An arginine stands out on the helical surface of our target, flagellar protein FliT from Chromobacteriaceae: a positive charge beside a patch of leucines and valines. What should a 125-residue nanobody offer such a site? Every structure and binding effect here is a prediction, and nothing has been measured.

The target: MTSQTARSALAELIEQLEPLTRELLEAANLRDRPRFSSLYGRSEAHVQQLLKTLEQEGRDQLSDEQREALHRVLIVREETQRQLANWAGQVKDELRTLSKSSKLNRQYKG

The starting binder: QVQLQESGGGLVQPGGSLRLSCAASGFPFDGYYMSWVRQAPGEGREWVSYINPFGDRAYYADSVKGRFTIARDNVKNTLYLLMDSLKSDDTAVYYCARSDPLLALLDPYGLPGVWGQGTQVTVSS

Structure prediction before any mutation:
């Protein structure tokens, strides 16, 4: 891949990733599972392509403006991870409670 | 009280295999990217691999692609690194870390915010 082609690919990927990242956080905050799942797949694909492109071409292909954009993306991704973790923990606790209640109901109905 | 505890290091011959483990506690493990980072004596830290929160996407440094496999068990809150075809160049202390792969792009030598004490891997004939 030529340097000019890599720069064009990087610019497009970064420009698309930032709004995807913000939408993903919003979906996590609202506990909107269908929207989160759709956005997550797209976001992860962009991140994977960024890593592949920069691994092949070198990290010095990033402009200062692009580095700043990726820093903003990273901050939002860290918050999204916190929200995802809290969400998953809440679902796990609810499932444990329902499973425990189901086991107790069987014991008492016998 | 976030803790990451690595284990499974040791002395192996070239071509040998090891499985590293990292027990995580004090945070909701299954919501975070996890990574392995290594540091050879007298060298800087080198990221080795990342795995996403769900465990279905993994990234590897070129130096380990095809030889190492990262995996996670979100029920046991444990991160793994399966190391095959080990070479003397793989000799290092291996650290488990909670770190987003984008950090490697922005600061490849920076410290992860949360990382363990490390486990020594030595590849020697």
């Amino acid at each position: 891949m030529t340097s000019q082609t890599a720069r064009s690919a990087l610019a497009e990927l970064i420009e698309q990733l930032e709004p995807l990242t913000r939408e993903l956080l919003e979906a996590a905050n609202l506990r909107d599972r269908p929207r989160f799942s759709s956005l997550y797949g797209r976001s992860e694909a962009h991140v994977q392509q960024l890593l592949k492109t920069l691994e092949q071409e070198g990290r010095d292909q990033l402009s200062d403006e692009q580095r700043e954009a990726l820093h903003r993306v990273l901050i939002v991704r860290e918050e999204t991870q916190r929200q995802l973790a809290n969400w998953a923990g809440q679902v796990k606790d609810e499932l444990r409670t329902l499973s425990k209640s189901s086991k107790l109901n069987r014991q008492y109905k016998g | 009280q976030v803790q990451l505890q690595e284990s499974g290091g040791g002395l192996v011959q070239p071509g040998g295999s090891l499985r590293l483990s990292c027990a995580a506690s004090g945070f909701p493990f299954d919501g975070y990217y996890m990574s392995w980072v290594r540091q050879a004596p007298g060298e800087g830290r080198e990221w080795v691999s990342y795995i996403n929160p769900f465990g279905d996407r993994a990234y590897y440094a070129d130096s380990v692609k095809g030889r190492f496999t990262i995996a996670r068990d979100n029920v046991k809150n444990t991160l793994y690194l399966l190391m095959d075809s080990l070479k003397s160049d793989d000799t290092a202390v291996y650290y488990c870390a909670r770190s987003d792969p984008l950090l490697a792009l922005l600061d490849p030598y920076g410290l992860p915010g949360v990382w363990g004490q490390g486990t020594q891997v030595t590849v020697s004939s």

Numbering is sequential along each chain and follows no antibody scheme. That arginine is the target's R77. The binder's CDR3 covers the neighbouring hydrophobic patch, while CDR1 and CDR2 lie around the target's Y40, E44 and Q81. Each trial makes its replacements in the binder and is compared with the best design so far.

Trial 1. Does D100E enhance binding to the target?

Result: No, it reduces predicted binding. This CDR3 aspartate rests against the target's L74 and forms a salt bridge with R77, and glutamate does both too. The binder's L106 loses touch with the target's R67, so the longer side chain may disturb the loop, but the local contacts do not explain the loss. We keep aspartate.

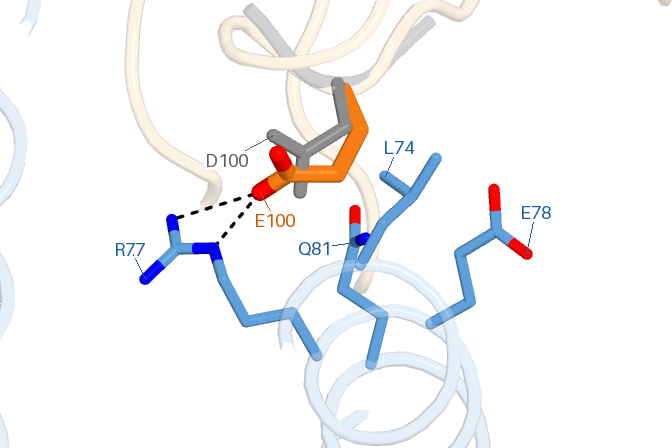
D100E with the target's L74, R77, E78 and Q81, the old side chain in gray, the new one in orange and the target's residues in blue. Throughout, dashed lines are the polar contacts of just the one model drawn; only those that persist from model to model count as bonds in the text.

Trial 2. In which direction does L102I push binding?

Result: Upward, by prediction. Leucine at this CDR3 position touches the target's V47, V73 and L74. Isoleucine keeps these and also reaches L70 and R77. The side chains are equal in size, so branching nearer the backbone probably fits the patch better. We carry L102I forward.

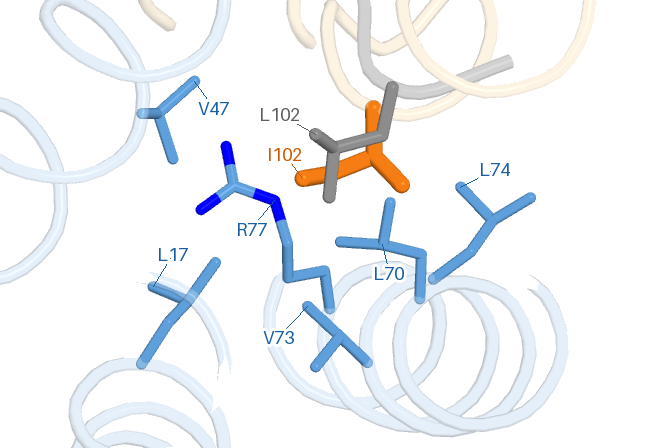
L102I among the target's V47, L70, V73, L74 and R77.

Trial 3. What effect does G31A have on affinity?

Result: No discernible effect on computed affinity. Glycine in CDR1 only grazes the target's Q81 and A85, whereas alanine sets its methyl group against L84 and A85. Meanwhile the binder's Y33 loses its backbone hydrogen bond to the target's Q81, which may cancel the gain. Glycine stays.

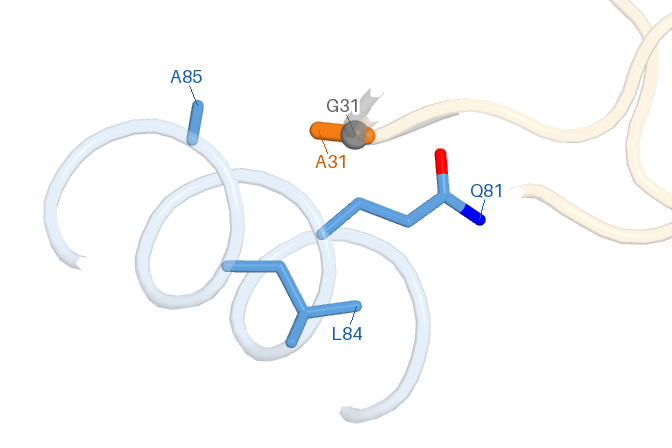
G31A beside the target's Q81, L84 and A85.

Trial 4. Does Y33E compromise binding?

Result: Yes, predicted binding is compromised. This CDR1 tyrosine hydrogen-bonds to the target's Y40, E44 and R77, and through its backbone to Q81. Glutamate keeps the bond to Y40 and forms a salt bridge with R77, but gives up the ring's packing and brings negative charge close to E44. Those costs apparently outweigh the salt bridge, and we keep tyrosine.

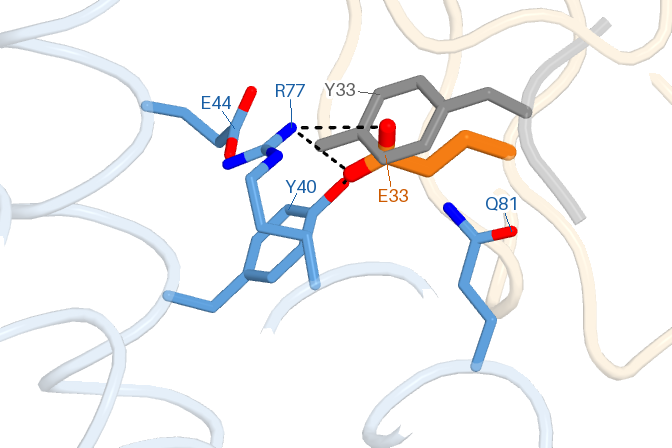
Y33E with the target's Y40, E44, R77 and Q81.

Trial 5. What's the verdict on Y59R/L105E/Y109F?

Result: Unfavourable, with much weaker modelled binding. In CDR2, arginine trades tyrosine's hydrogen bonds to the target's E44 for a salt bridge with E55. In CDR3, glutamate pairs with the target's R59 but loses leucine's contacts with L50 and L70, and remains against L51 and L54. Binder position 109 makes no lasting contact either way. A charge among leucines is a plausible cost, though we cannot separate the replacements. None is kept.

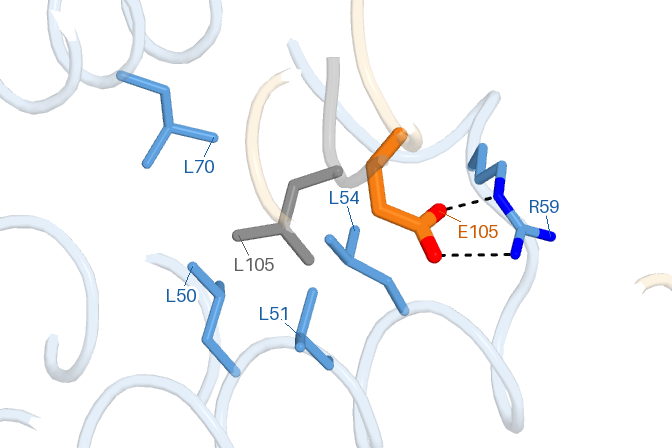
L105E with the target's L50, L51, L54, R59 and L70.

Trial 6. Does Y33F/P53L/Y59W enhance binding?

Result: No, it greatly reduces predicted binding. Lacking a hydroxyl, phenylalanine cannot make tyrosine's hydrogen bonds to the target's Y40, E44 and R77. In CDR2, the new leucine reaches the target's L84, but the binder's F54 leaves that residue and the target's F36. Tryptophan merely brushes the target's Q48, giving up the bonds to E44. Any of these losses could contribute, and we discard the set.

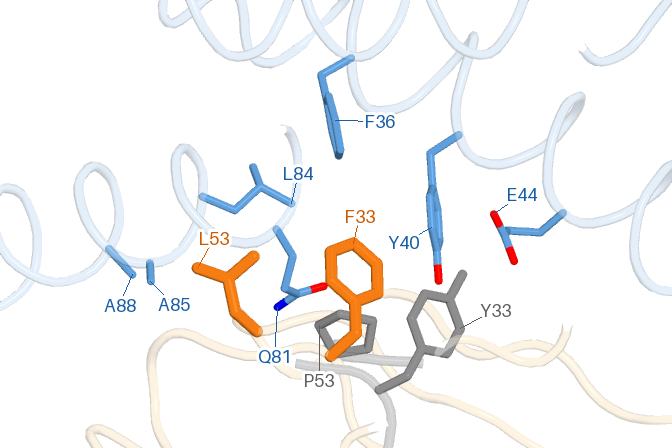
Y33F/P53L near the target's F36, Y40, E44, Q81 and L84.

Trial 7. Which way does Y33K push binding?

Result: Downward, in the model. Lysine loses the tyrosine's hydrogen bonds and packing, and puts a positive charge near the target's R77. With the target's E44 also close by, either charge at this position seems to meet a neighbour that repels it. Tyrosine stays.

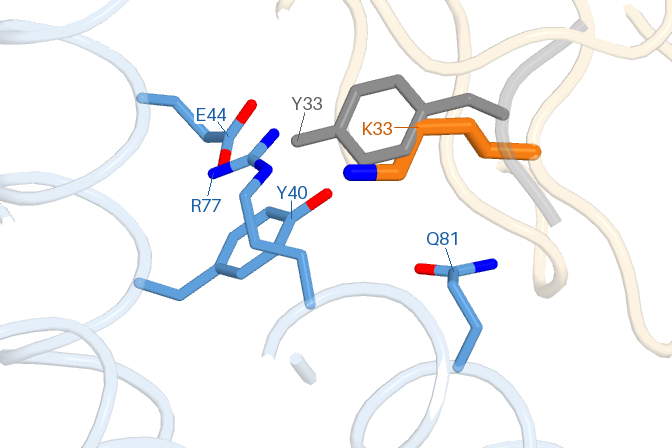
Y33K with the target's Y40, E44, R77 and Q81.

Trial 8. How does D107P affect affinity?

Result: Predicted affinity is about the same. Neither residue at this CDR3 position holds a steady contact with the target. Nearby, the binder's Y109 takes over from its P108 against the target's R59, and its L103 meets the target's L74, apparently with little net effect. We retain aspartate.

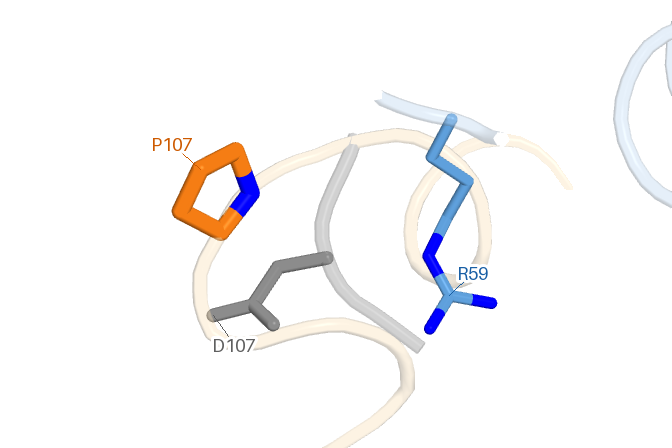
D107P near the target's R59.

Trial 9. Can you tell whether Y32F compromises binding?

Result: It doesn't; it strengthens predicted binding. This CDR1 ring lies against the target's Q81, and as phenylalanine it also meets R82. The tyrosine makes no hydrogen bond to the target, so removing its hydroxyl may let the ring settle better at little cost. Y32F joins L102I in the best design so far.

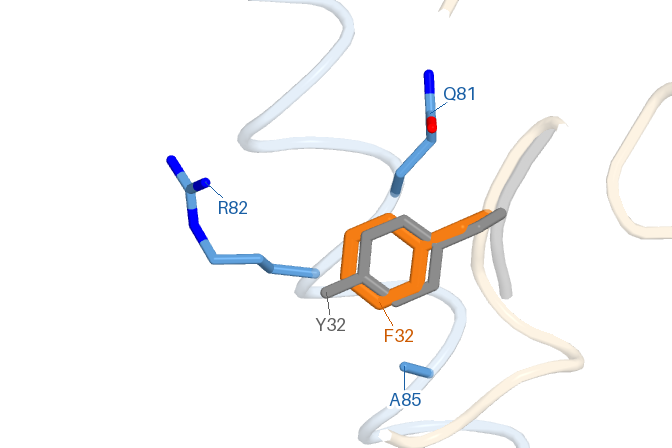
Y32F beside the target's Q81, R82 and A85.

Trial 10. What's the verdict on L105Q?

Result: Unfavourable, with far weaker computed binding. Leucine nestles among the target's L50, L51, L54 and L70. Glutamine keeps L51 and L54 and touches R59, but loses L50 and L70. Even an uncharged polar group seems to suit this greasy patch poorly, which fits our suspicion about L105E. We keep leucine.

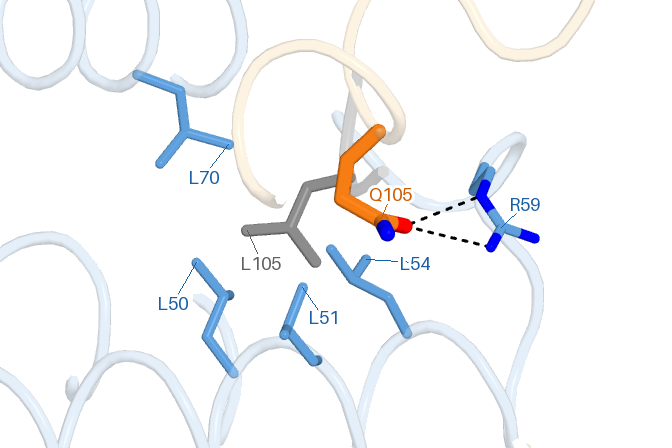
L105Q with the target's L50, L51, L54, R59 and L70.

Trial 11. Does G31A/R57Y/L103R enhance binding?

Result: No, predicted binding is essentially unaltered. Alanine again meets the target's L84 and A85. In CDR2, tyrosine extends arginine's contact with the target's E44 to Y40 and G41, while the new CDR3 arginine lies on the target's L74 and pairs with E78. However, the binder shifts on the target, and its F32 leaves the target's R82, perhaps offsetting the additions. The set is not adopted.

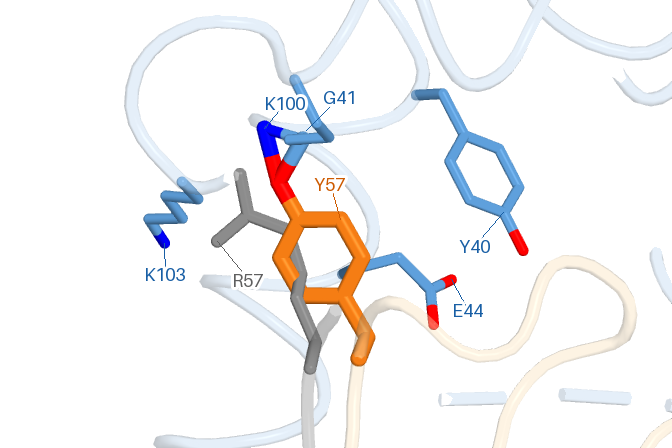
R57Y with the target's Y40, G41 and E44.

Trial 12. In which direction does I102L push binding?

Result: Downward, by prediction. Restoring leucine gives up the contacts with the target's L70 and R77. This mirrors trial 2, now with F32 in the binder, and supports the inference that shape matters here as well as hydrophobicity. Isoleucine stays.

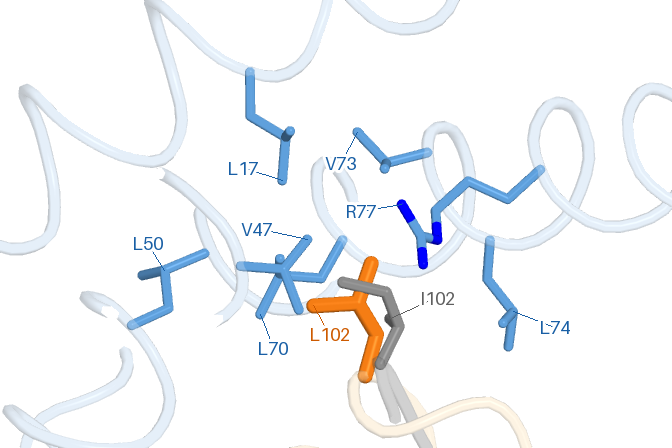
I102L among the target's V47, L70, V73, L74 and R77.

Trial 13. What effect does L103R alone have on affinity?

Result: Nothing discernible in modelled affinity. Leucine scarcely reaches the target's L74, whereas arginine lies against it and forms a salt bridge with E78. Charged groups must shed water to pair, which may explain why the bridge earns so little. We keep leucine.

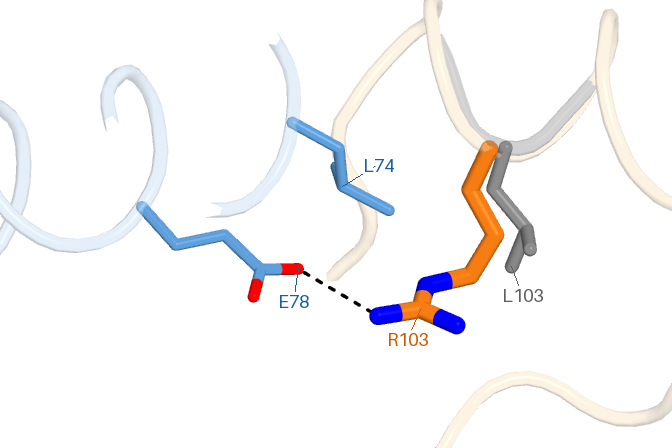
L103R beside the target's L74 and E78.

Trial 14. Does Y33Q compromise binding?

Result: Yes, predicted binding is badly compromised. Glutamine preserves the hydrogen bond to the target's Y40 and the backbone bond to Q81, but loses those to E44 and R77. The binder's F54 also loses touch with the target's Y40. Since glutamine is neutral, avoiding repulsion appears not to be enough here. Tyrosine stays.

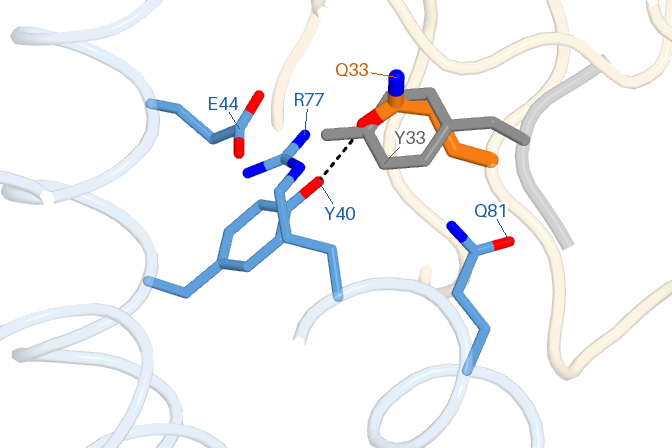
Y33Q with the target's Y40, E44, R77 and Q81.

Trial 15. What's the verdict on P28T/R57Y/A58T?

Result: Favourable: predicted binding improves. In CDR1, threonine touches the target's A85 as proline does. In CDR2, the new tyrosine lies against the target's Y40 as well as E44, and the binder's T58 makes a backbone hydrogen bond to the target's Q48. The binder's Y50 gains a hydrogen bond to the target's E44 as its Y59 loses one. CDR2 may be seated better, but no single replacement can take the credit. We carry all three forward.

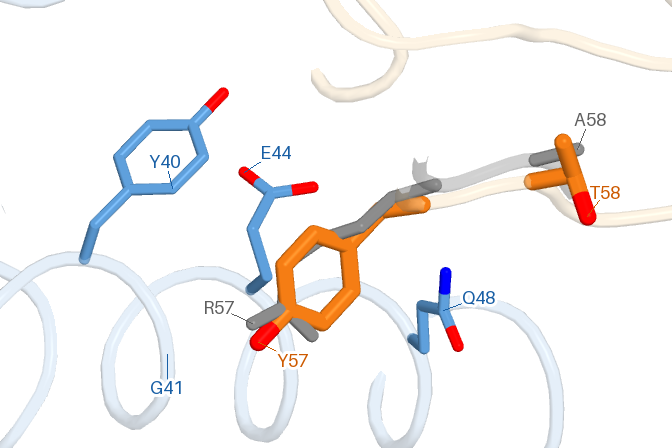
R57Y/A58T with the target's Y40, G41, E44 and Q48.

Trial 16. Does Y33W enhance binding?

Result: No, it sharply reduces computed binding. Tryptophan still rests against the target's E44 and Q81, but the side-chain hydrogen bonds to Y40, E44 and R77 vanish. The binder's Y50 also loses its bonds to the target's E44 and Q48. A larger ring seems no substitute for a well-placed hydroxyl, so we keep tyrosine.

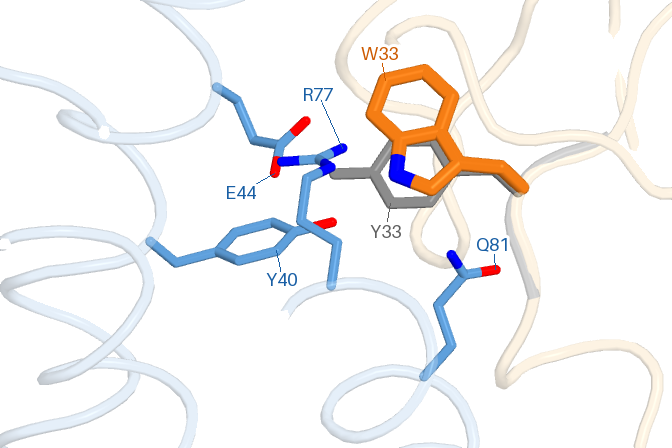
Y33W with the target's Y40, E44, R77 and Q81.

Trial 17. Which way does P108A push binding?

Result: Downward, in the model. This CDR3 proline leans on the target's R59, while alanine finds no steady contact. The binder's I102 also leaves the target's V47, suggesting that proline's rigidity helps position the loop. Proline stays.

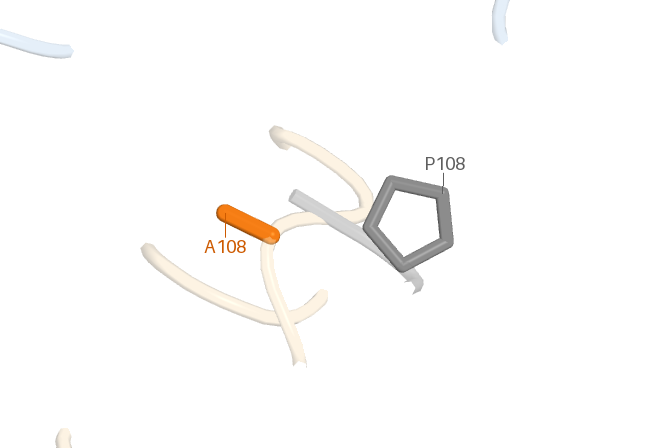
P108A, with the old binder laid onto the new pose and no target residue close enough to draw.

Trial 18. How does L106G affect affinity?

Result: Predicted affinity falls steeply. This CDR3 leucine covers the target's R67, L70 and H71, whereas glycine offers only a backbone hydrogen bond to R67. Removing the side chain probably leaves that surface uncovered and loosens the loop. We retain leucine.

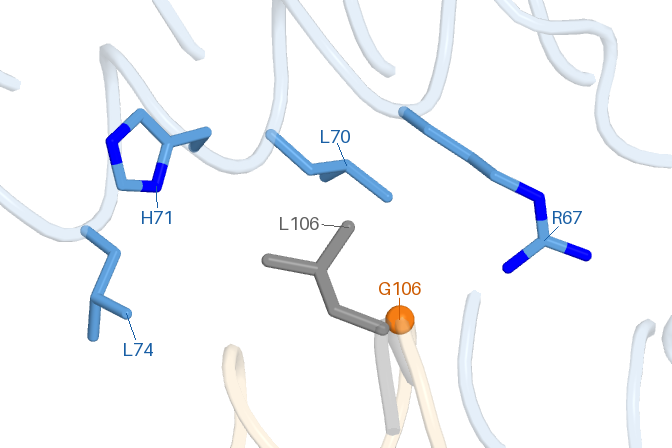
L106G with the target's R67, L70, H71 and L74.

Trial 19. Can you tell whether N52I/I102R/A104W compromises binding?

Result: Yes, modelled binding is severely compromised. In CDR2, isoleucine loses asparagine's hydrogen bond to the target's Y40. In CDR3, arginine bonds to the target's Y40 and E44 but abandons L70, V73 and L74 and sits near the like charge of R77. Tryptophan gains a backbone hydrogen bond to the target's R59, which alanine hardly touches. The binder shifts, and its Y33 loses hydrogen bonds to the target's Y40 and E44. The arginine is a plausible cause, though it is not tested alone. None is kept.

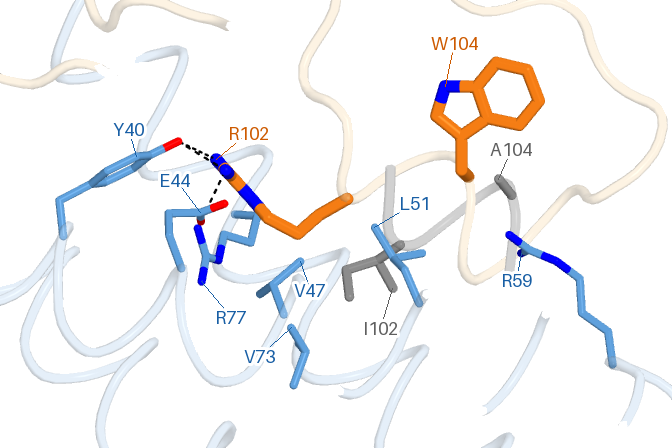
I102R/A104W with the target's Y40, E44, V47, R59 and R77.

The best design overall comes from trial 15. It carries P28T/Y32F/R57Y/A58T/L102I and is predicted to bind far better than the starting binder, with a confidently modelled interface.

Its sequence: QVQLQESGGGLVQPGGSLRLSCAASGFTFDGFYMSWVRQAPGEGREWVSYINPFGDYTYYADSVKGRFTIARDNVKNTLYLLMDSLKSDDTAVYYCARSDPILALLDPYGLPGVWGQGTQVTVSS

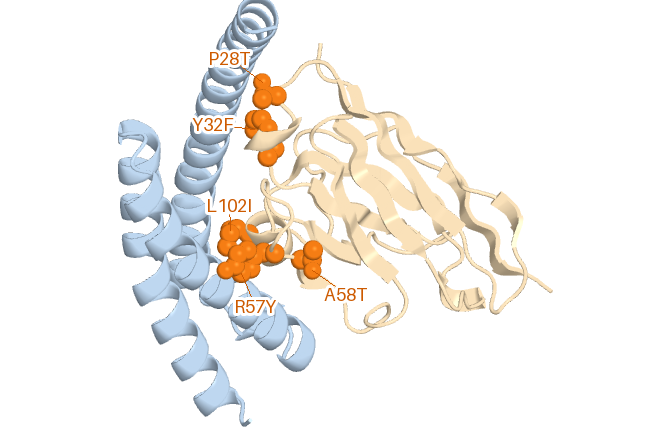
The whole final complex, with the target in pale blue, the binder in pale orange and the side chains that differ from the start as orange spheres.

So what does this target want from a binder? On its hydrophobic patch, the predictions favour well-fitted aliphatic side chains from CDR3: I102 against the target's V47, L70, V73 and L74, L105 against its L50, L51 and L54, and L106 against its R67, L70 and H71. They also prefer aspartate to glutamate at binder position 100, opposite the target's R77, and proline to alanine at binder position 108.

At the polar cluster of the target's Y40, E44 and R77, they favour the binder's Y33, whose ring and hydroxyl together provide packing and hydrogen bonds. Nearby they favour the binder's F32 against the target's Q81 and R82, and the binder's T28, Y57 and T58 as a group.

They argue against exchanging the binder's Y33 for a charge, an amide or a larger ring, and against making the hydrophobic CDR3 anchors polar or stripping them away. No trial that adds a salt bridge improves predicted binding, so look first to shape and to preserving the hydrogen bonds around that tyrosine.